Side-chain changes in an antibody Fv against a Cro/CI family regulator

The target was a Cro/CI family transcriptional regulator, from a group of helix-turn-helix DNA-binding proteins. The site was a largely helical surface with adjoining loops, offering both hydrophobic and charged side chains.

Target sequence: MRNNLKYYRELRGLTTRELAKRSRVSQAHIVFIEQEKRAPTIPIARRIAKALDCELDEIFPEEYEHLKI

Starting Fv: VH: EVQLVESGGGLVQPGGSLRLSCATSGYNFELSTIHWVRQAPGKGLEWVASIVVGIEVTNYNQRFKGRFTISLDKSKRTAYLQMNSLRAEDTAVYYCASGQLKTLEYWGQGTLVTVSS VL: DIQMTQSPSSLSASVGDRVTITCRASQSLSSYGTQSLHWYQQKPGKAPKVLISYASSLESGVPSRFSGSGSGTDFTLTISSLQPEDFATYYCQHNRRHTATFGQGTKVEIK

The two are predicted to dock like this:
Amino acid sequence: MRNNLKYYRELRGLTTRELAKRSRVSQAHIVFIEQEKRAPTIPIARRIAKALDCELDEIFPEEYEHLKI
Amino acid sequence: EVQLVESGGGLVQPGGSLRLSCATSGYNFELSTIHWVRQAPGKGLEWVASIVVGIEVTNYNQRFKGRFTISLDKSKRTAYLQMNSLRAEDTAVYYCASGQLKTLEYWGQGTLVTVSS
Amino acid sequence: DIQMTQSPSSLSASVGDRVTITCRASQSLSSYGTQSLHWYQQKPGKAPKVLISYASSLESGVPSRFSGSGSGTDFTLTISSLQPEDFATYYCQHNRRHTATFGQGTKVEIK
């Protein structure tokens, strides 16, 4: 699944390790999501969005648009 | 030093078109969002459009539906605002602004657009 | 979508006065506990500048007499002791729904 996670992480000036710490999501999980090898659950996506100060559909434009969290 | 410099403003008749330019320097252009914000004489700030530079995602104030288009030339580190079907109420100072976060951190000096017969 | 109302539209105050400006949104500006509401100052003939981000975070170089508070739909900018250089128009701005919408502004005049 395409996403903008890497772009917004870099926009905020965070490494994957720093984002992992802020979001309480493992670094490995963040790397898999950025590589489009794993889609996050809704709770994981929310923690990432909060940590990046983004709306879910900025990071995951096609996956979460209809859920409106 | 961060600089944003608007140009392309001027006098235009109703129904006409103008293209504004925002030349940027001194910061990470690829990791930024560029906005156009206008201010009519004696009035408040009105957001017009934005573009997330690195992924080229555009957003528009629906009030300007279909008349205004934001675009980039990445090789020149420049954003544009194409304004078509101009009306007298589009008379304003047009600012470009940019930032890496959700705030509009850097601003240009503005360029005046006057739409008058 | 999200309507924003600043109060008052204008005010006059004396040097040393405490000034309070409010911003009310028609829907919550909270996004995962973060308040997506920012305050700007614009002096005559100048471009705006950011004073306060995320409701309450004071920007670098901004005097400590400025403070922000609020959450959800109701936000306040306070100038604890008004100075002559604070003559300006103040705007709130939100970022919800992929926008950068400004309130209508509050003009502060020094008596």

All the structures, and every gain, loss or tie described here, came from computation and not from experiment. Residues are numbered sequentially along each chain, without an antibody numbering scheme.

At the start, the heavy-chain loops gathered around target Asn4, Tyr7, Tyr8, Glu10, Leu11 and Arg12, with heavy-chain Lys102 reaching across to Asp53 and Glu58. The light-chain loops covered the target's basic Arg46 and Lys50 and its acidic Asp53, Glu55, Asp57 and Glu58. Each design was built on the current lead, initially this Fv, and compared with it.

Heavy-chain Q100L was predicted to diminish binding. Gln100, in CDR-H3, had rested against target Leu11 and made a backbone hydrogen bond to Arg12. Leucine might seem a natural partner for Leu11, but the complex could not be modelled reliably, so perhaps this spot needed a polar tip as well as a hydrocarbon stem.

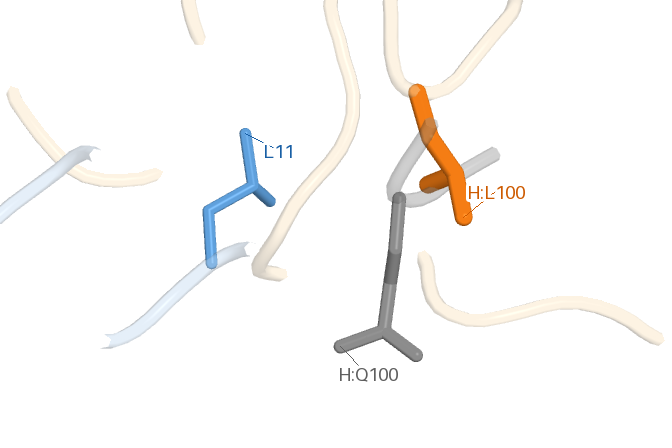
Heavy-chain Q100L beside target Leu11, with the old side chain in gray, the new one in orange and the target in blue. The close-ups each come from a single predicted structure, whose polar contacts are dashed; a bond that most other predictions lack is treated as absent in the text.

Light-chain Y32F was inferior by the score. The CDR-L1 tyrosine had lain against target Arg46 and Lys50, and removing its hydroxyl left no trustworthy pose. No hydrogen bond had been assigned to that hydroxyl, so the contacts did not explain the loss.

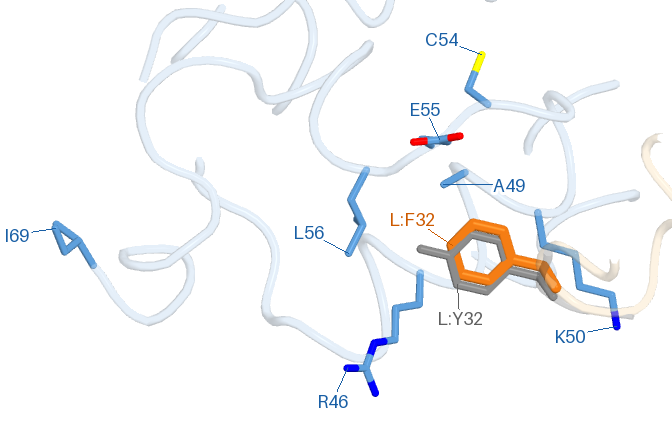
Light-chain Y32F among target residues including Arg46, Ala49 and Lys50.

Heavy-chain S32R + light-chain Y32L scored about level with the current lead and was not kept. The arginine, like the serine, only grazed target Tyr7 and Leu11. The leucine traded Arg46 for Ala49, stayed against Lys50 and made a backbone hydrogen bond to it. In this pairing, at least, neither ring nor hydroxyl was indispensable.

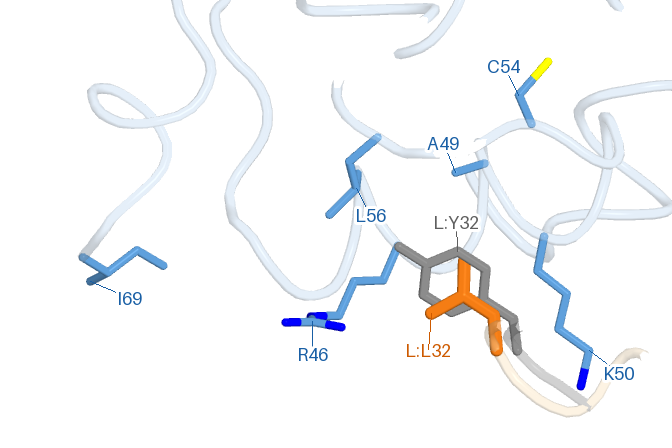
Light-chain Y32L with target Arg46, Ala49, Lys50 and their neighbours.

Heavy-chain L101T was predicted to boost binding and became the current lead. Both side chains merely brushed target Arg12, so no new contact accounted for the gain. A smaller, more polar residue may simply have suited this part of CDR-H3.

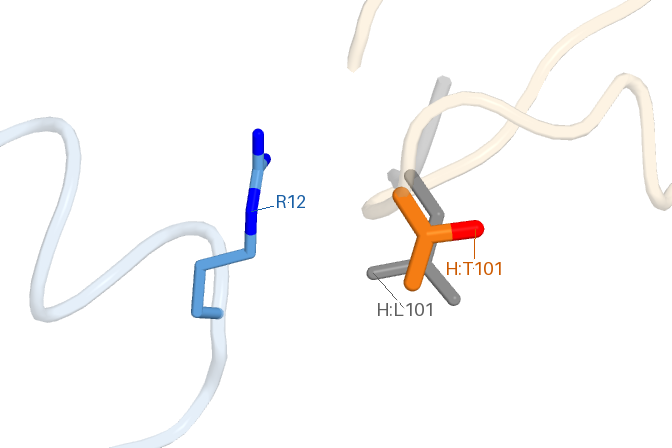
Heavy-chain L101T near target Arg12.

Heavy-chain G54L + Q100I was far inferior by the score. Gly54, in CDR-H2, had made a backbone hydrogen bond to target Tyr7, while Gln100 had engaged Leu11 and Arg12. With two branched hydrophobes in their place, the binding mode was uncertain, and either could have been responsible.

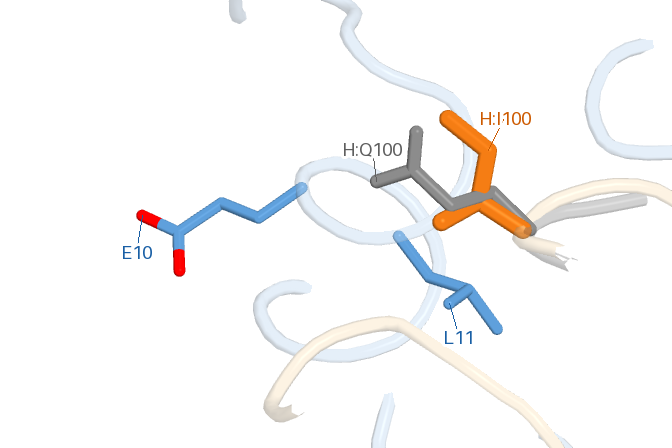
Heavy-chain Q100I near target Glu10 and Leu11, with the variant laid onto the earlier design's pose.

Heavy-chain V52M + light-chain Y54A was predicted to diminish binding sharply. Val52 had sat against target Tyr7, and Tyr54, in CDR-L2, had both touched and hydrogen-bonded to Asp53. No dependable complex emerged. Alanine cannot supply the tyrosine's hydrogen bond and methionine is longer than valine, but their effects were not separated.

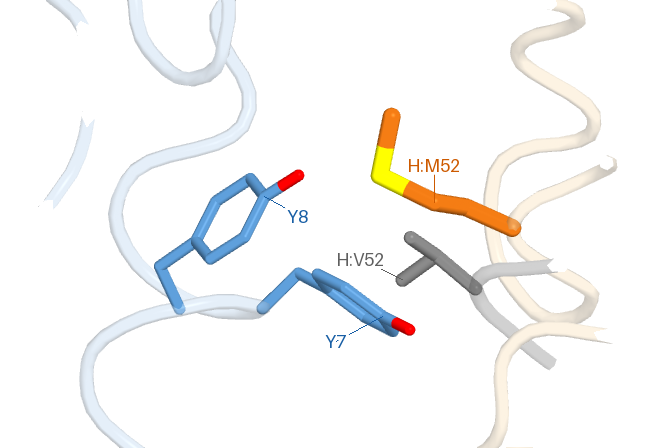
Heavy-chain V52M beside target Tyr7 and Tyr8.

Heavy-chain Q100R + light-chain H98N came out far inferior by the score. Besides replacing the glutamine at target Leu11, it removed a CDR-L3 histidine that lay against Glu55 and Glu58 and hydrogen-bonded to Asp57. The pose was too uncertain to show what either new side chain did.

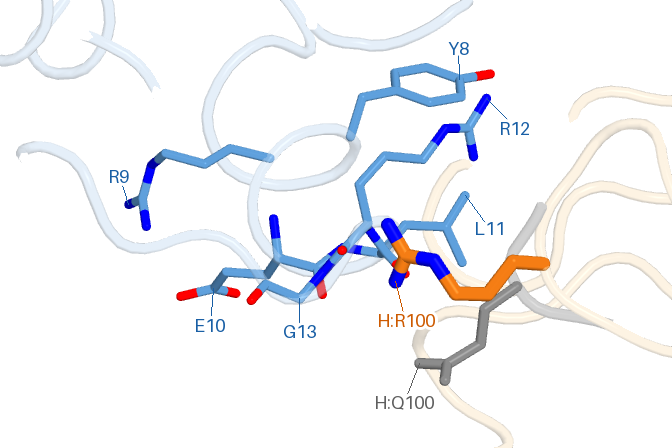
Heavy-chain Q100R near target Glu10, Leu11 and Arg12, with the variant superposed on the earlier design's pose.

Heavy-chain G54A was predicted to diminish binding greatly. Adding one methyl group to the residue whose backbone bonded to target Tyr7 left no credible pose. Glycine may have allowed a backbone conformation, or a closeness of approach, that larger residues could not manage, which would also fit the earlier leucine result.

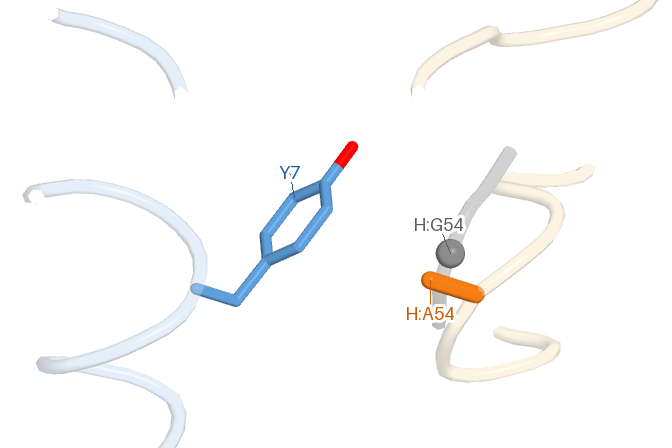
Heavy-chain G54A next to target Tyr7.

Heavy-chain V52I + light-chain Y54L was much inferior by the score. Again the contacts with target Tyr7 and Asp53 were changed together, and again the Fv could not be placed with confidence. Leucine offers a carboxylate no hydrogen bond, though isoleucine's extra bulk may also have mattered.

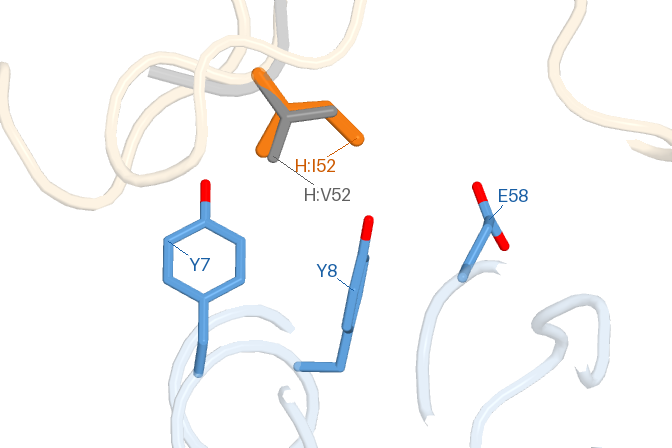
Heavy-chain V52I with target Tyr7, Tyr8 and Glu58.

For heavy-chain V52L + light-chain H98S, the prediction was greatly diminished binding. The valine against target Tyr7 grew, the histidine among Glu55, Asp57 and Glu58 shrank, and the resulting pose was unreliable. Val52 had changed only alongside another substitution, so its own tolerance remained unknown.

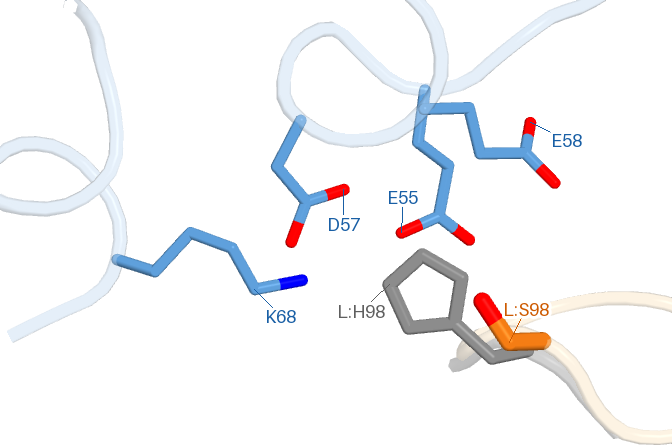
Light-chain H98S near target Glu55, Asp57 and Glu58, with the variant overlaid on the earlier design's pose.

Heavy-chain I55L + Q100R was predicted to boost binding strongly and became the current lead. Leu55 covered target Asn4, Tyr7 and Tyr8, as isoleucine had. Arg100 kept the glutamine's contacts with Leu11 and Arg12 and added hydrogen bonds to the backbone of Glu10 and Leu11. Arginine's long stem can lie along a leucine while its guanidinium donates to carbonyls, something neither leucine nor isoleucine offers. That was a plausible source of the gain, but neither substitution was tested alone.

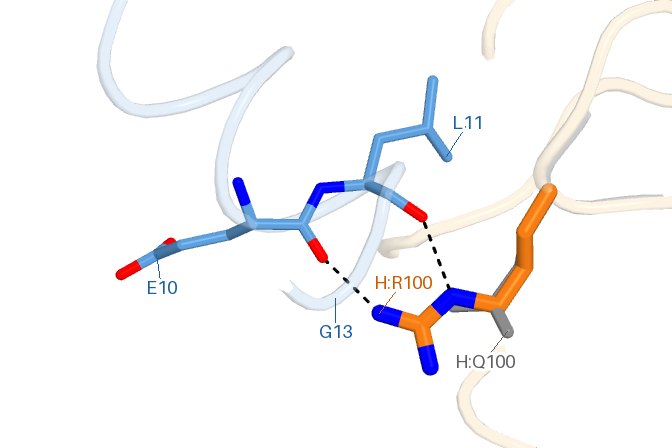
Heavy-chain Q100R with target Glu10, Leu11 and Gly13.

Light-chain H98N, now on its own, was far inferior by the score. Asparagine only skimmed target Glu58, losing the histidine's contact with Glu55 and hydrogen bond to Asp57. The damage spread: heavy-chain Arg100 lost its bond to the Leu11 backbone, and light-chain Tyr32 lost its contact with Arg46 and a backbone hydrogen bond it had by then made to Lys50. His98 apparently helped seat the whole Fv, and its removal may well explain the earlier Q100R + H98N result.

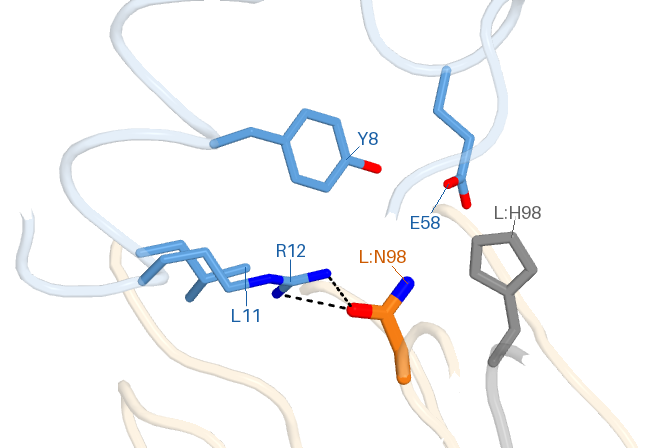
Light-chain H98N with target Tyr8, Leu11, Arg12 and Glu58, the old binder laid onto the new pose.

Heavy-chain L55F was predicted to diminish binding severely. Leucine had fitted against target Asn4, Tyr7 and Tyr8, whereas phenylalanine gave no convincing complex. Since isoleucine had also fitted, the ring was probably too large or too rigid for the space.

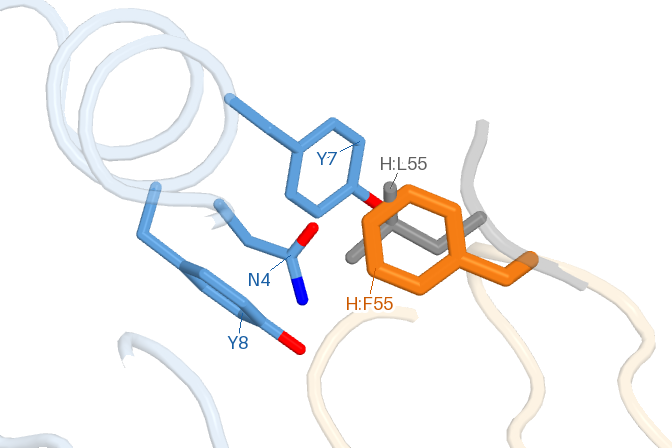
Heavy-chain L55F beside target Asn4, Tyr7 and Tyr8.

By the score, heavy-chain G54M + light-chain Y32R was far inferior. It replaced the glycine bonded to target Tyr7 and the tyrosine against Arg46 and Lys50, and its placement was doubtful. An arginine might have been repelled by those basic residues, but the alanine result suggested that losing the glycine could have sufficed.

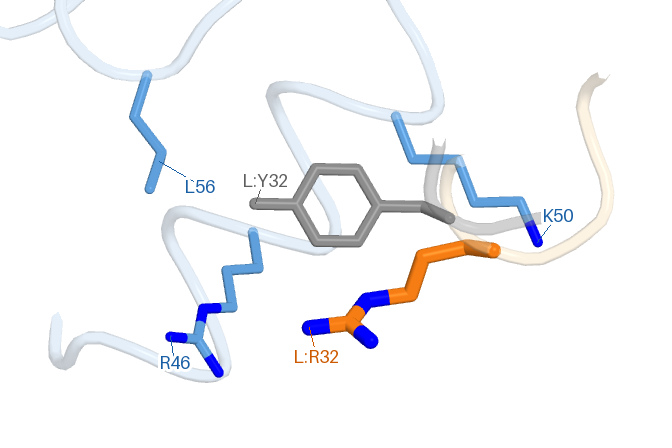
Light-chain Y32R near target Arg46, Lys50 and Leu56.

Light-chain T34R + N95E was predicted to leave binding about unchanged and was not adopted. Thr34 had been marginal to target Lys50 and Asp53, whereas arginine hydrogen-bonded to the Lys50 backbone and formed a salt bridge with Asp53. Glu95, like the asparagine, hardly reached target Glu55. Desolvation, or the added acid near an acidic surface, may have offset the new contacts.

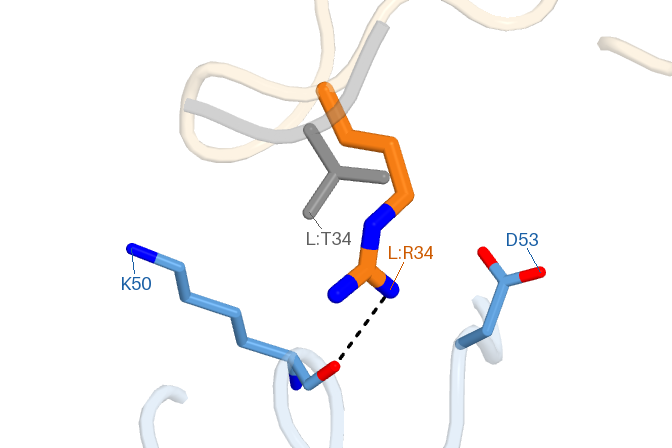
Light-chain T34R with target Lys50 and Asp53.

Heavy-chain T33I + light-chain S57N was superior by the score and became the current lead. Thr33, in CDR-H1, had made no lasting contact, but isoleucine settled against target Leu11. Light-chain position 57 had no persistent contact as either residue. The added hydrophobic contact was the likelier cause, although it was not isolated.

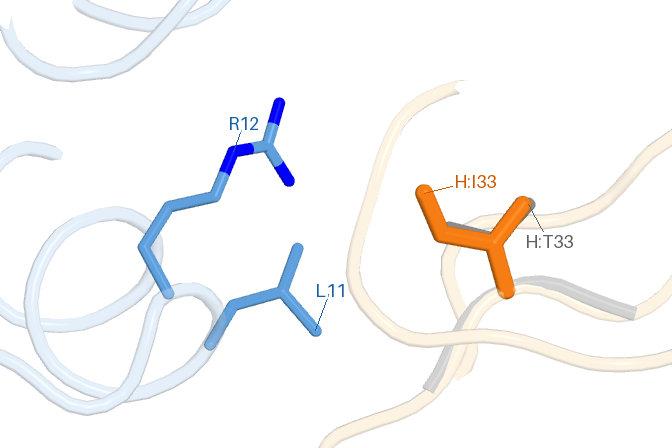
Heavy-chain T33I beside target Leu11 and Arg12.

That design was the best overall, carrying heavy-chain T33I + I55L + Q100R + L101T and light-chain S57N. It was far superior to the starting Fv by the score, and its interface was modelled with confidence.

Final Fv: VH: EVQLVESGGGLVQPGGSLRLSCATSGYNFELSIIHWVRQAPGKGLEWVASIVVGLEVTNYNQRFKGRFTISLDKSKRTAYLQMNSLRAEDTAVYYCASGRTKTLEYWGQGTLVTVSS VL: DIQMTQSPSSLSASVGDRVTITCRASQSLSSYGTQSLHWYQQKPGKAPKVLISYASNLESGVPSRFSGSGSGTDFTLTISSLQPEDFATYYCQHNRRHTATFGQGTKVEIK

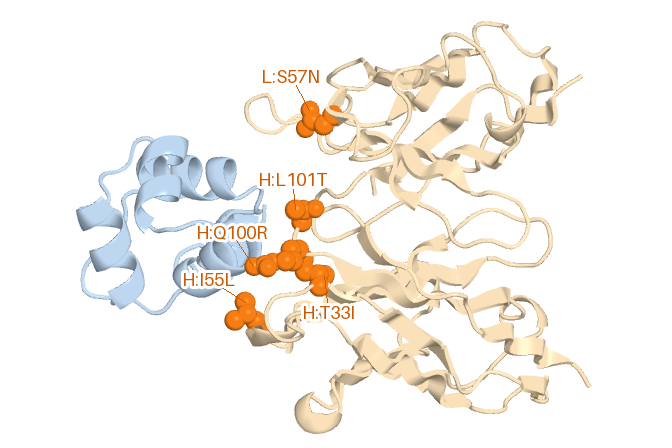
The whole final complex, with the target in pale blue, the binder in pale orange and the side chains that differ from the start as orange spheres.

Around target Tyr7 and Leu11, the predictions favored a close aliphatic fit from heavy-chain Leu31, Ile33, Val52 and Leu55, with backbone hydrogen bonds to Tyr7 from Glu30 and Gly54. They favored a long hydrogen-bond donor, arginine, at heavy-chain position 100 to reach the target backbone at Glu10 and Leu11, and threonine over leucine at 101. On the acidic patch, the best model used light-chain His98 at Glu55, Asp57 and Glu58, Tyr54 at Asp53, Arg96 and Arg97 at Glu55, and heavy-chain Lys102 at Glu58. Light-chain Tyr32 covered target Arg46 and Lys50, with leucine tolerated there in one pairing.

The predictions argued against any of the tested side chains in place of heavy-chain Gly54, phenylalanine at heavy-chain 55 or light-chain 32, a purely hydrophobic residue at heavy-chain 100, and shrinking light-chain His98. They also favored leaving heavy-chain Val52 and light-chain Tyr54 alone, though that evidence came only from paired substitutions.